User: The target is a transposase IS200-like domain-containing protein: MTNIRRYPANNQPIFITAVCYRRKPILAGASEKELLLSVMREVKANITFRMLAYAVLDDHFHWLILPEPDNDFSGIVQSVKLRFTHRWKREHNANQPVTLWQRRFWDHLIRDTDDLHRHMDYIHYNPVKHRLVSDPAAYPWSSFLAHQAKGRYPKGWGVQQAPDSIKALNFE

The starting nanobody is: QLQLVESGGGLVQAGGSLRLSCTASGSVIDMGWFRQGPGKEREFVAYIFIEYGITYYADSVKGRFTISRDNAKNTLYLQMNSLKSEDTAVYYCAARKYHGTGKEVWGKGTRVTVSS

Computed backbone of the complex, before any changes:
């Protein structure tokens, strides 16, 4: 039995939605979206987890992550929020306390294969749902382009109509 | 276009073991096994998202069944241990080429019979 890899049961992925305070569009600018992505990379360099999919919208972000079995995914989300707020204050010369994020975030344990696909597709379609672009491939602040480059989505996915699997869903 | 070919089914005594194989004709993002027992609806058994190594097992098979894969041969295996008469079914391989389509491609199935 050479070169065969066994796959025992894993941790379940977690779907996360984090929302800006009072739904203010603090992430509307390209610079703020890039700042958040930079912060996400910094946190990932210090805390081990897998990022399966993401999207950064104008007033919220979505993640689909696989944390280490013993890792507290709430700590990952908090680290991103705190680092983003600190760097945002520096960039905007804000010397007073600010609240940029809702305190709580929404999370959902991914139950099965259909659930994982549904949430991944929701994330990648979300910029079209919010009318920020008409084609998921035109949105630079999501993981869609990376998945598309690996051949994981057919050409034209999400351009003409919302996919049936996510058409009526609202995870925000 | 994507084709899946199962093999390895057969007759086995309760408590015994059997290994199923499924070979895909092209690249896939996930693969898994479903089964349909006599007079029952098709039910989930086990699944893997290949790139991420994420696995799901039905509660009824956890600890007894293990998914494994030979990436060079594009082949998924199901090692079935401690077989029970309730495991008697036609076992179907399923796979997806893409996210976003929501549709699996299915093999023709391989029959497993567990005798007591």
């Amino acid at each position: 039995m050479t070169n065969i890899r066994r796959y025992p049961a894993n941790n379940q992925p977690i779907f996360i939605t984090a929302v800006c305070y009072r739904r203010k569009p603090i992430l509307a600018g390209a610079s703020e979206k890039e700042l958040l992505l930079s912060v996400m990379r910094e946190v990932k360099a210090n805390i081990t987890f897998r990022m399966l999919a993401y999207a950064v919208l104008d007033d919220h972000f979505h993640w689909l992550i696989l944390p280490e079995p013993d890792n507290d995914f709430s700590g990952i989300v908090q680290s991103v929020k705190l680092r983003f707020t600190h760097r945002w204050k520096r960039e905007h010369n804000a010397n007073q306390p600010v609240t940029l994020w809702q305190r709580r975030f929404w999370d959902h344990l991914i139950r099965d294969t259909d659930d994982l696909h549904r949430h991944m597709d929701y994330i990648h379609y979300n910029p079209v749902k919010h009318r920020l672009v008409s084609d998921p491939a035109a949105y630079p602040w999501s993981s869609f382009l990376a998945h598309q480059a690996k051949g994981r989505y057919p050409k034209g996915w999400g351009v003409q109509q919302a996919p049936d699997s996510i058409k009526a869903l609202n995870f925000e | 276009q994507l084709q899946l070919v199962e093999s390895g089914g057969g007759l086995v005594q309760a408590g015994g073991s059997l290994r199923l194989s499924c070979t895909a004709s092209g690249s896939v993002i996930d693969m898994g096994w479903f089964r349909q027992g006599p007079g029952k609806e098709r039910e989930f058994v086990a699944y893997i998202f290949i790139e991420y190594g994420i696995t799901y097992y039905a509660d009824s098979v956890k600890g007894r069944f293990t998914i494994s894969r030979d990436n060079a041969k594009n082949t998924l295996y199901l090692q079935m241990n401690s077989l029970k008469s309730e495991d008697t079914a036609v076992y179907y391989c399923a796979a997806r080429k893409y996210h976003g389509t929501g549709k699996e491609v299915w093999g023709k199935g391989t029959r497993v019979t567990v005798s007591s």

Where does it sit?

Expert: It covers the target's N-terminal loop through P13, strand residues R50 and L52, the helix carrying T113, D114 and H117, and the region around R152. Numbering is sequential along each chain, not by an antibody scheme. All structures and effects here are predictions, with no binding measurements behind them.

User: The first round swaps the binder's T55, which touches target Y7 and hydrogen-bonds to the backbone of P8 and N10. What does T55I do?

Expert: It ranks lower, so the start remains the template, meaning the best design so far. Isoleucine keeps the Y7 contact but loses those bonds, and binder Y57 loses its bond to Y7. The swap may disturb how this stretch sits in this template.

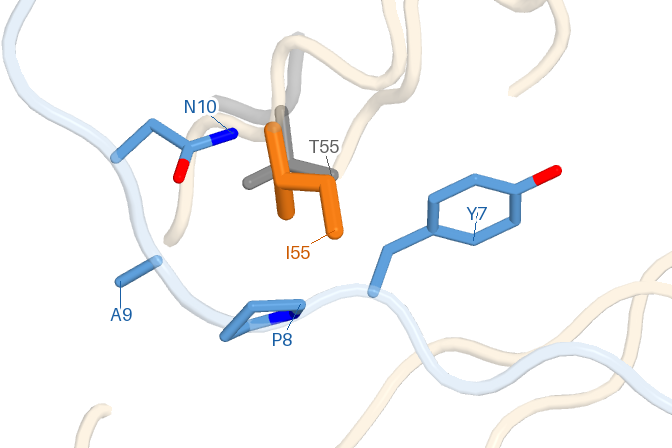
T55I is shown beside target Y7, P8 and N10, with the old side chain gray, the new one orange and target residues blue. Here and below, any dashes link polar atoms that lie close in one sampled model; the discussion ignores those that don't recur across predictions.

User: And Y56W? The tyrosine lies against target Q12, R111, D112 and T113.

Expert: Predicted binding is stronger, and Y56W enters the template. Tryptophan keeps those contacts, hydrogen-bonds to Q12 and reaches target L116. Its larger ring probably fills the space better.

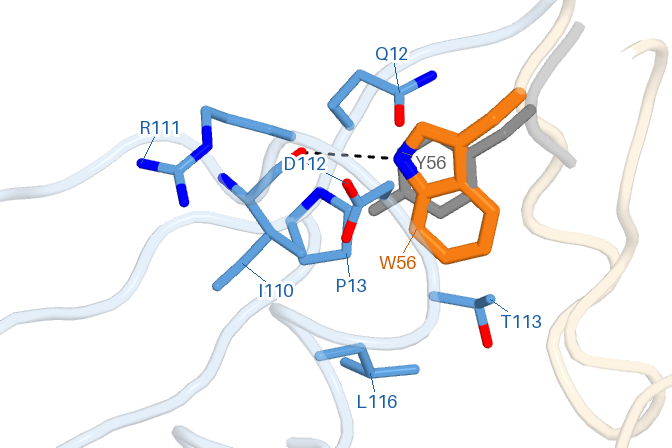
Y56W is shown among target Q12, R111, D112, T113 and L116.

User: Binder H99 hydrogen-bonds to target H117 and touches M120, R152 and Y153. What about H99N?

Expert: Computed binding goes down. Asparagine bonds to H117 and Y153 but no longer reaches M120, suggesting that polar contacts do not replace the ring's packing.

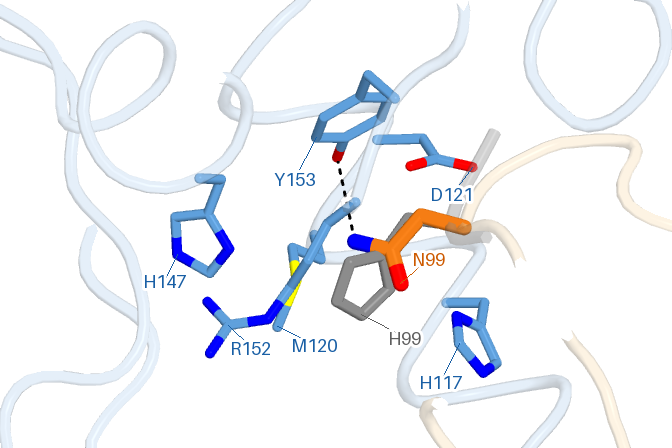
H99N is shown with target H117, M120, R152 and Y153.

User: Binder E51 forms salt bridges with target K150 and R152. How does E51L fare?

Expert: It is predicted to bind far more weakly. Leucine touches R152 and its backbone bonds to target R50, but the bridges vanish, the binder shifts, and some contacts with target Y7 and P8 go. The negative charge probably anchors the binder on this basic patch.

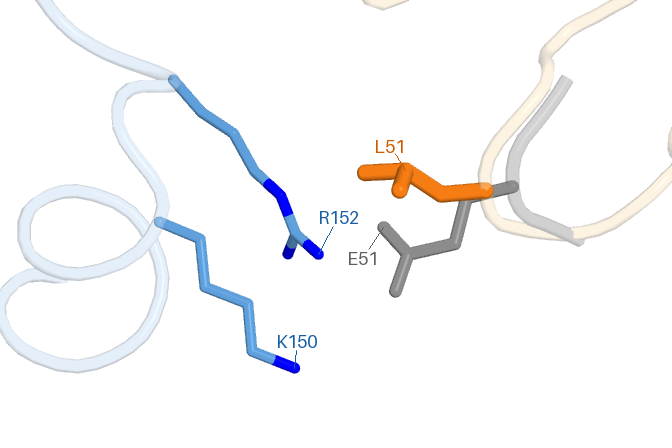
E51L is shown beside target K150 and R152.

User: What about H99S, replacing the histidine that lies against target H117 and M120?

Expert: It ranks lower. Serine hydrogen-bonds to target H117 and D121 but misses M120, and binder G100 loses its bond to D121. Again, a small polar group seems a poor substitute for the ring.

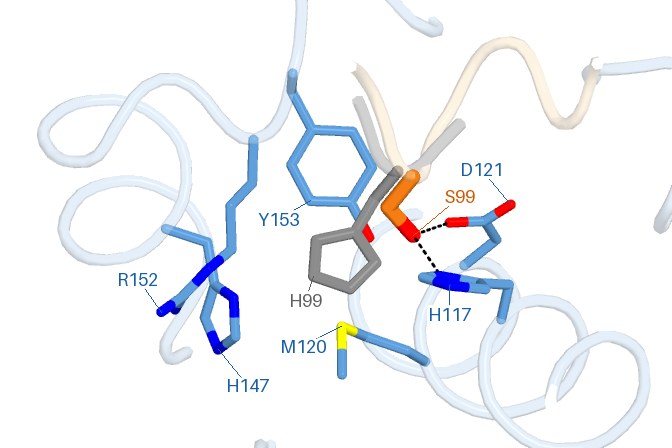
H99S is shown with target H117, M120 and D121.

User: And H99G, removing that side chain altogether?

Expert: Predicted binding is weaker. Glycine retains only the backbone bond to target R152, which supports a contribution from the histidine side chain in this template.

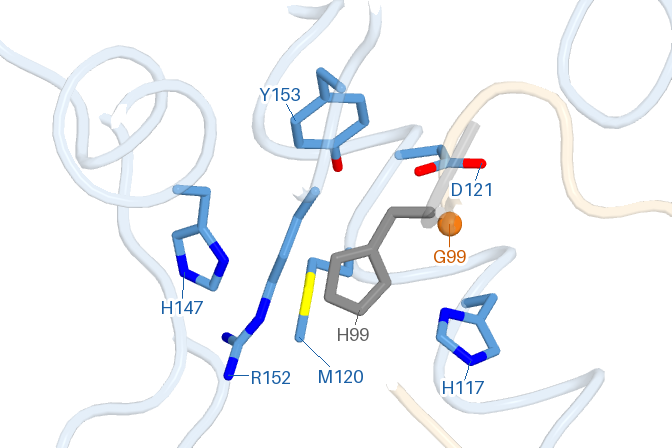
H99G is shown with target H117, M120 and R152.

User: Next is I54N+H99E. Binder I54 touches target P13 and L66, while H99 still meets target H117 and M120.

Expert: The pair ranks far lower, and the binder cannot be placed reliably, so new contacts are unknown. Lost hydrophobic contact or an acid near target D121 could contribute, but the swaps cannot be separated.

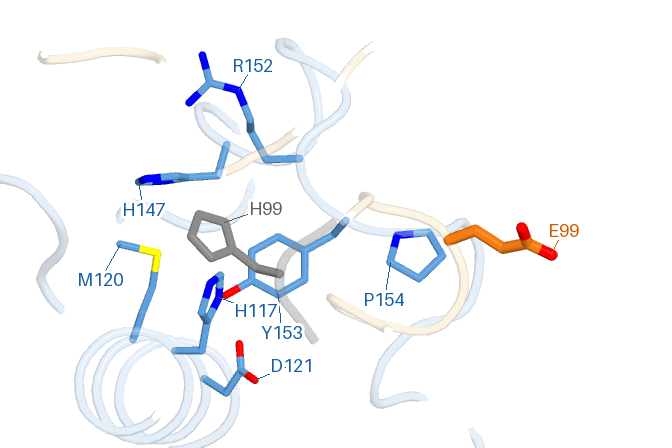
H99E is shown near target H117, M120 and D121, with the variant laid onto the earlier design's pose.

User: Binder Y52 rests on target R50 and L52. What does Y52D do?

Expert: It is predicted to be harmful. Aspartate keeps both neighbours and adds salt bridges to target R50 and R152, so its contacts do not explain the drop. Perhaps the bridges fail to repay the cost of stripping water from a charge.

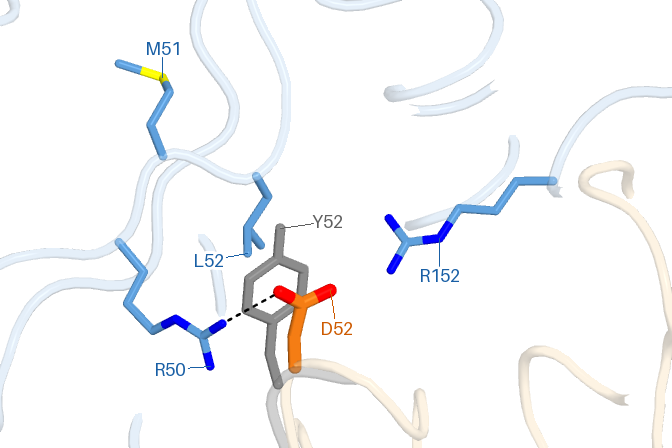
Y52D is shown beside target R50, L52 and R152.

User: And I29L, where the isoleucine touches target H117?

Expert: Computed binding is about the same, and the template keeps I29. Leucine touches target R152 instead, suggesting some freedom in shape here.

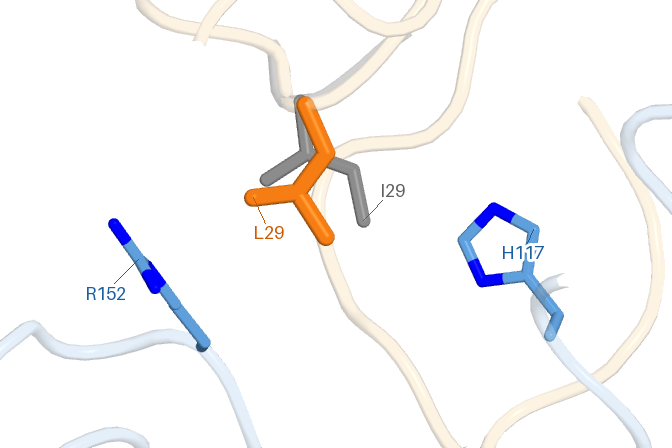
I29L is shown with target H117 and R152.

User: What about T55N+W56V? Binder T55 meets target Y7, P8 and Q12, and W56 lies between target Q12 and L116.

Expert: Predicted binding is far weaker, with no dependable placement of the binder. Valine probably leaves much of the tryptophan's space empty, though this round isolates neither swap.

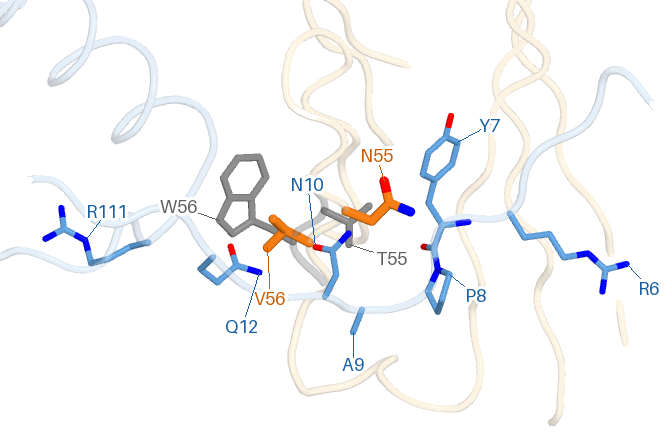
T55N+W56V is shown near target Y7, P8, Q12 and R111, with the variant laid onto the earlier design's pose.

User: Binder E104 sits close to target D114. How does E104K fare?

Expert: It is predicted to bind more tightly and joins Y56W in the template. Lysine forms a salt bridge with D114, probably turning repulsion into attraction.

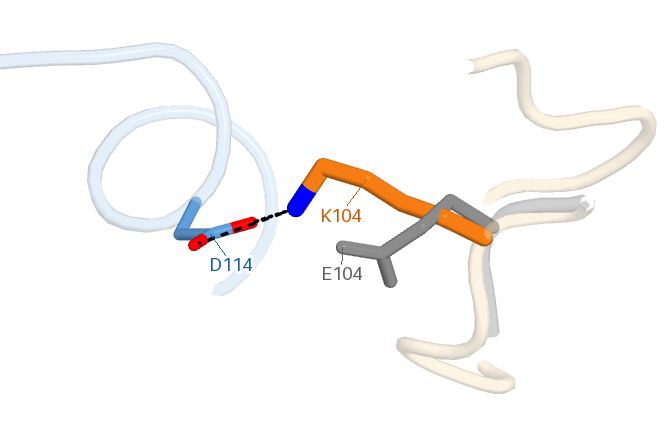
E104K is shown beside target D114.

User: Now Y47E+Y98L. Binder Y47 touches target T113, and Y98 lies along target R152, Y153 and P154.

Expert: Computed binding goes up, and both swaps are carried forward. Glutamate hydrogen-bonds to T113's side chain and backbone, despite nearby target D112. Leucine touches target G151, as does binder H99, which gains a backbone bond there and gives up its bond to target H117. The new bonds may explain the gain, but neither swap can be credited alone.

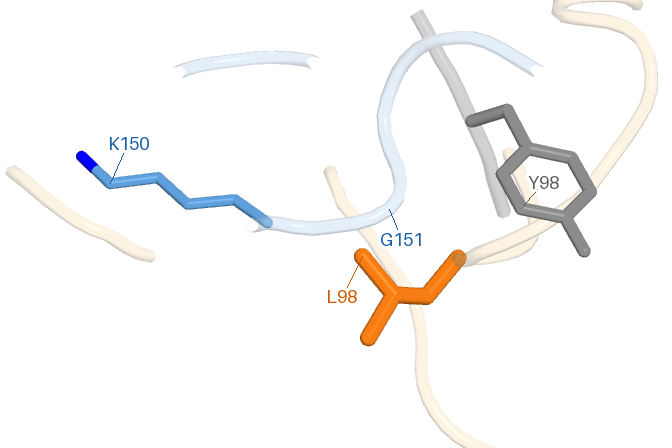
Y98L is shown near target K150 and G151, with the old binder laid onto the new pose.

User: What about F49W+W56Y? Both old residues touch target L116, and binder W56 also bonds to target Q12 and the I110 backbone.

Expert: The pair ranks lower. Binder W49 reaches target L52, L116 and M120, while Y56 loses L116 and both bonds. Undoing the earlier gain at 56 is a plausible cause, though the effect of F49W alone is unknown.

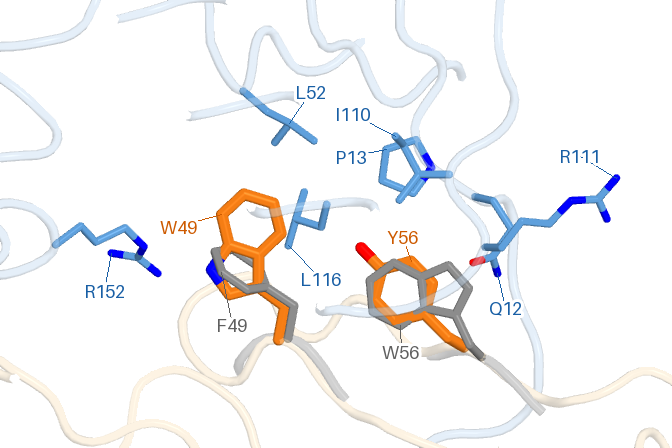
F49W+W56Y is shown among target Q12, L52, I110 and L116.

User: And F49L, at that same contact with target L116?

Expert: It is predicted to be harmless, with no clear gain, so F49 stays. Leucine still touches L116, suggesting that this contact does not require an aromatic ring.

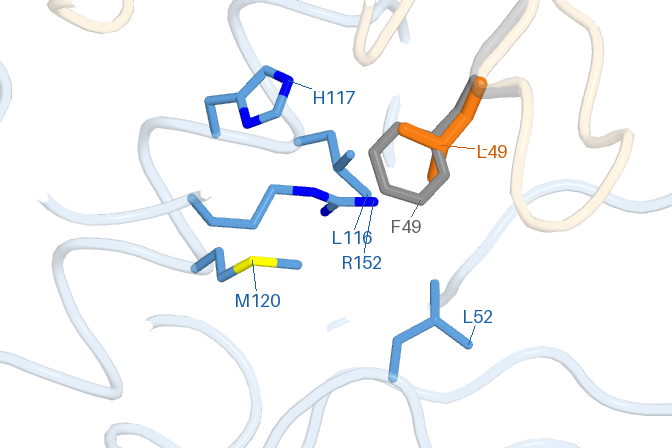
F49L is shown with target L52, L116 and M120.

User: Binder T55 now touches target Y7 and bonds to P8, N10 and Q12. What does T55K do?

Expert: It ranks about level, and the template keeps T55. Lysine only grazes Q12, and neighbouring binder residues lose contacts with Y7 and N10. The contacts do not explain why this is tolerated when T55I, on an earlier template, is not.

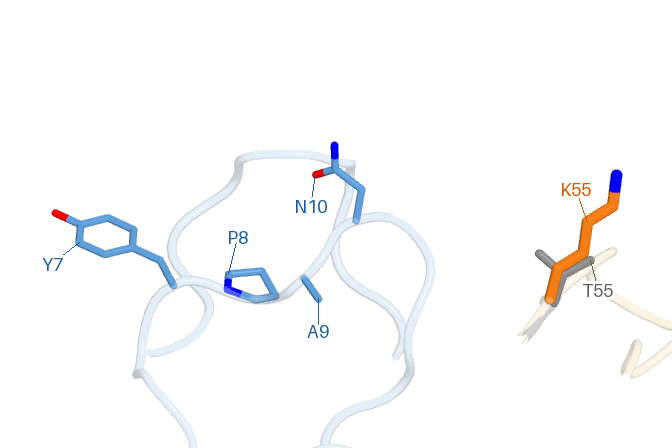
T55K is shown beside target Y7, P8 and N10.

User: Which design comes out best?

Expert: The one carrying Y47E+Y56W+Y98L+E104K ranks far higher than the start, and its interface is predicted with confidence. Its sequence is: QLQLVESGGGLVQAGGSLRLSCTASGSVIDMGWFRQGPGKEREFVAEIFIEYGITWYADSVKGRFTISRDNAKNTLYLQMNSLKSEDTAVYYCAARKLHGTGKKVWGKGTRVTVSS

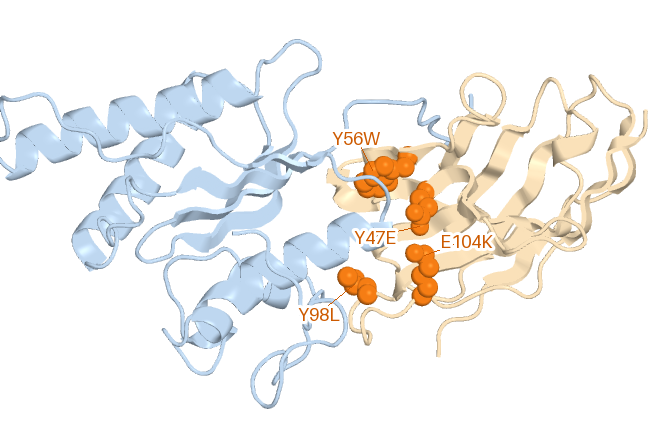
The whole final complex is shown with the target pale blue, the binder pale orange and side chains that differ from the start as orange spheres.

User: So what does this target want from a binder?

Expert: The predictions favor an acid at binder position 51 facing target K150 and R152, a lysine at 104 facing target D114, and a tryptophan at 56 spanning target Q12 and L116. They also favor binder E47 and L98 as a pair, against target T113 and G151. Binder I67 and R69 pair backbone to backbone with the target's N-terminal loop, though no swap tests them.

Histidine is preferred at binder 99, at least before its contacts rearrange. Leucine is tolerated at 29 and 49, and position 55 accepts lysine, though nothing tried beats threonine. The predictions argue against a hydrophobic residue at 51, smaller side chains at 99, aspartate at 52, isoleucine at 55, and the pairs I54N+H99E, T55N+W56V and F49W+W56Y. They reward a new salt bridge where it replaces a like-charge pairing, as at 104, but not where it costs the tyrosine at 52.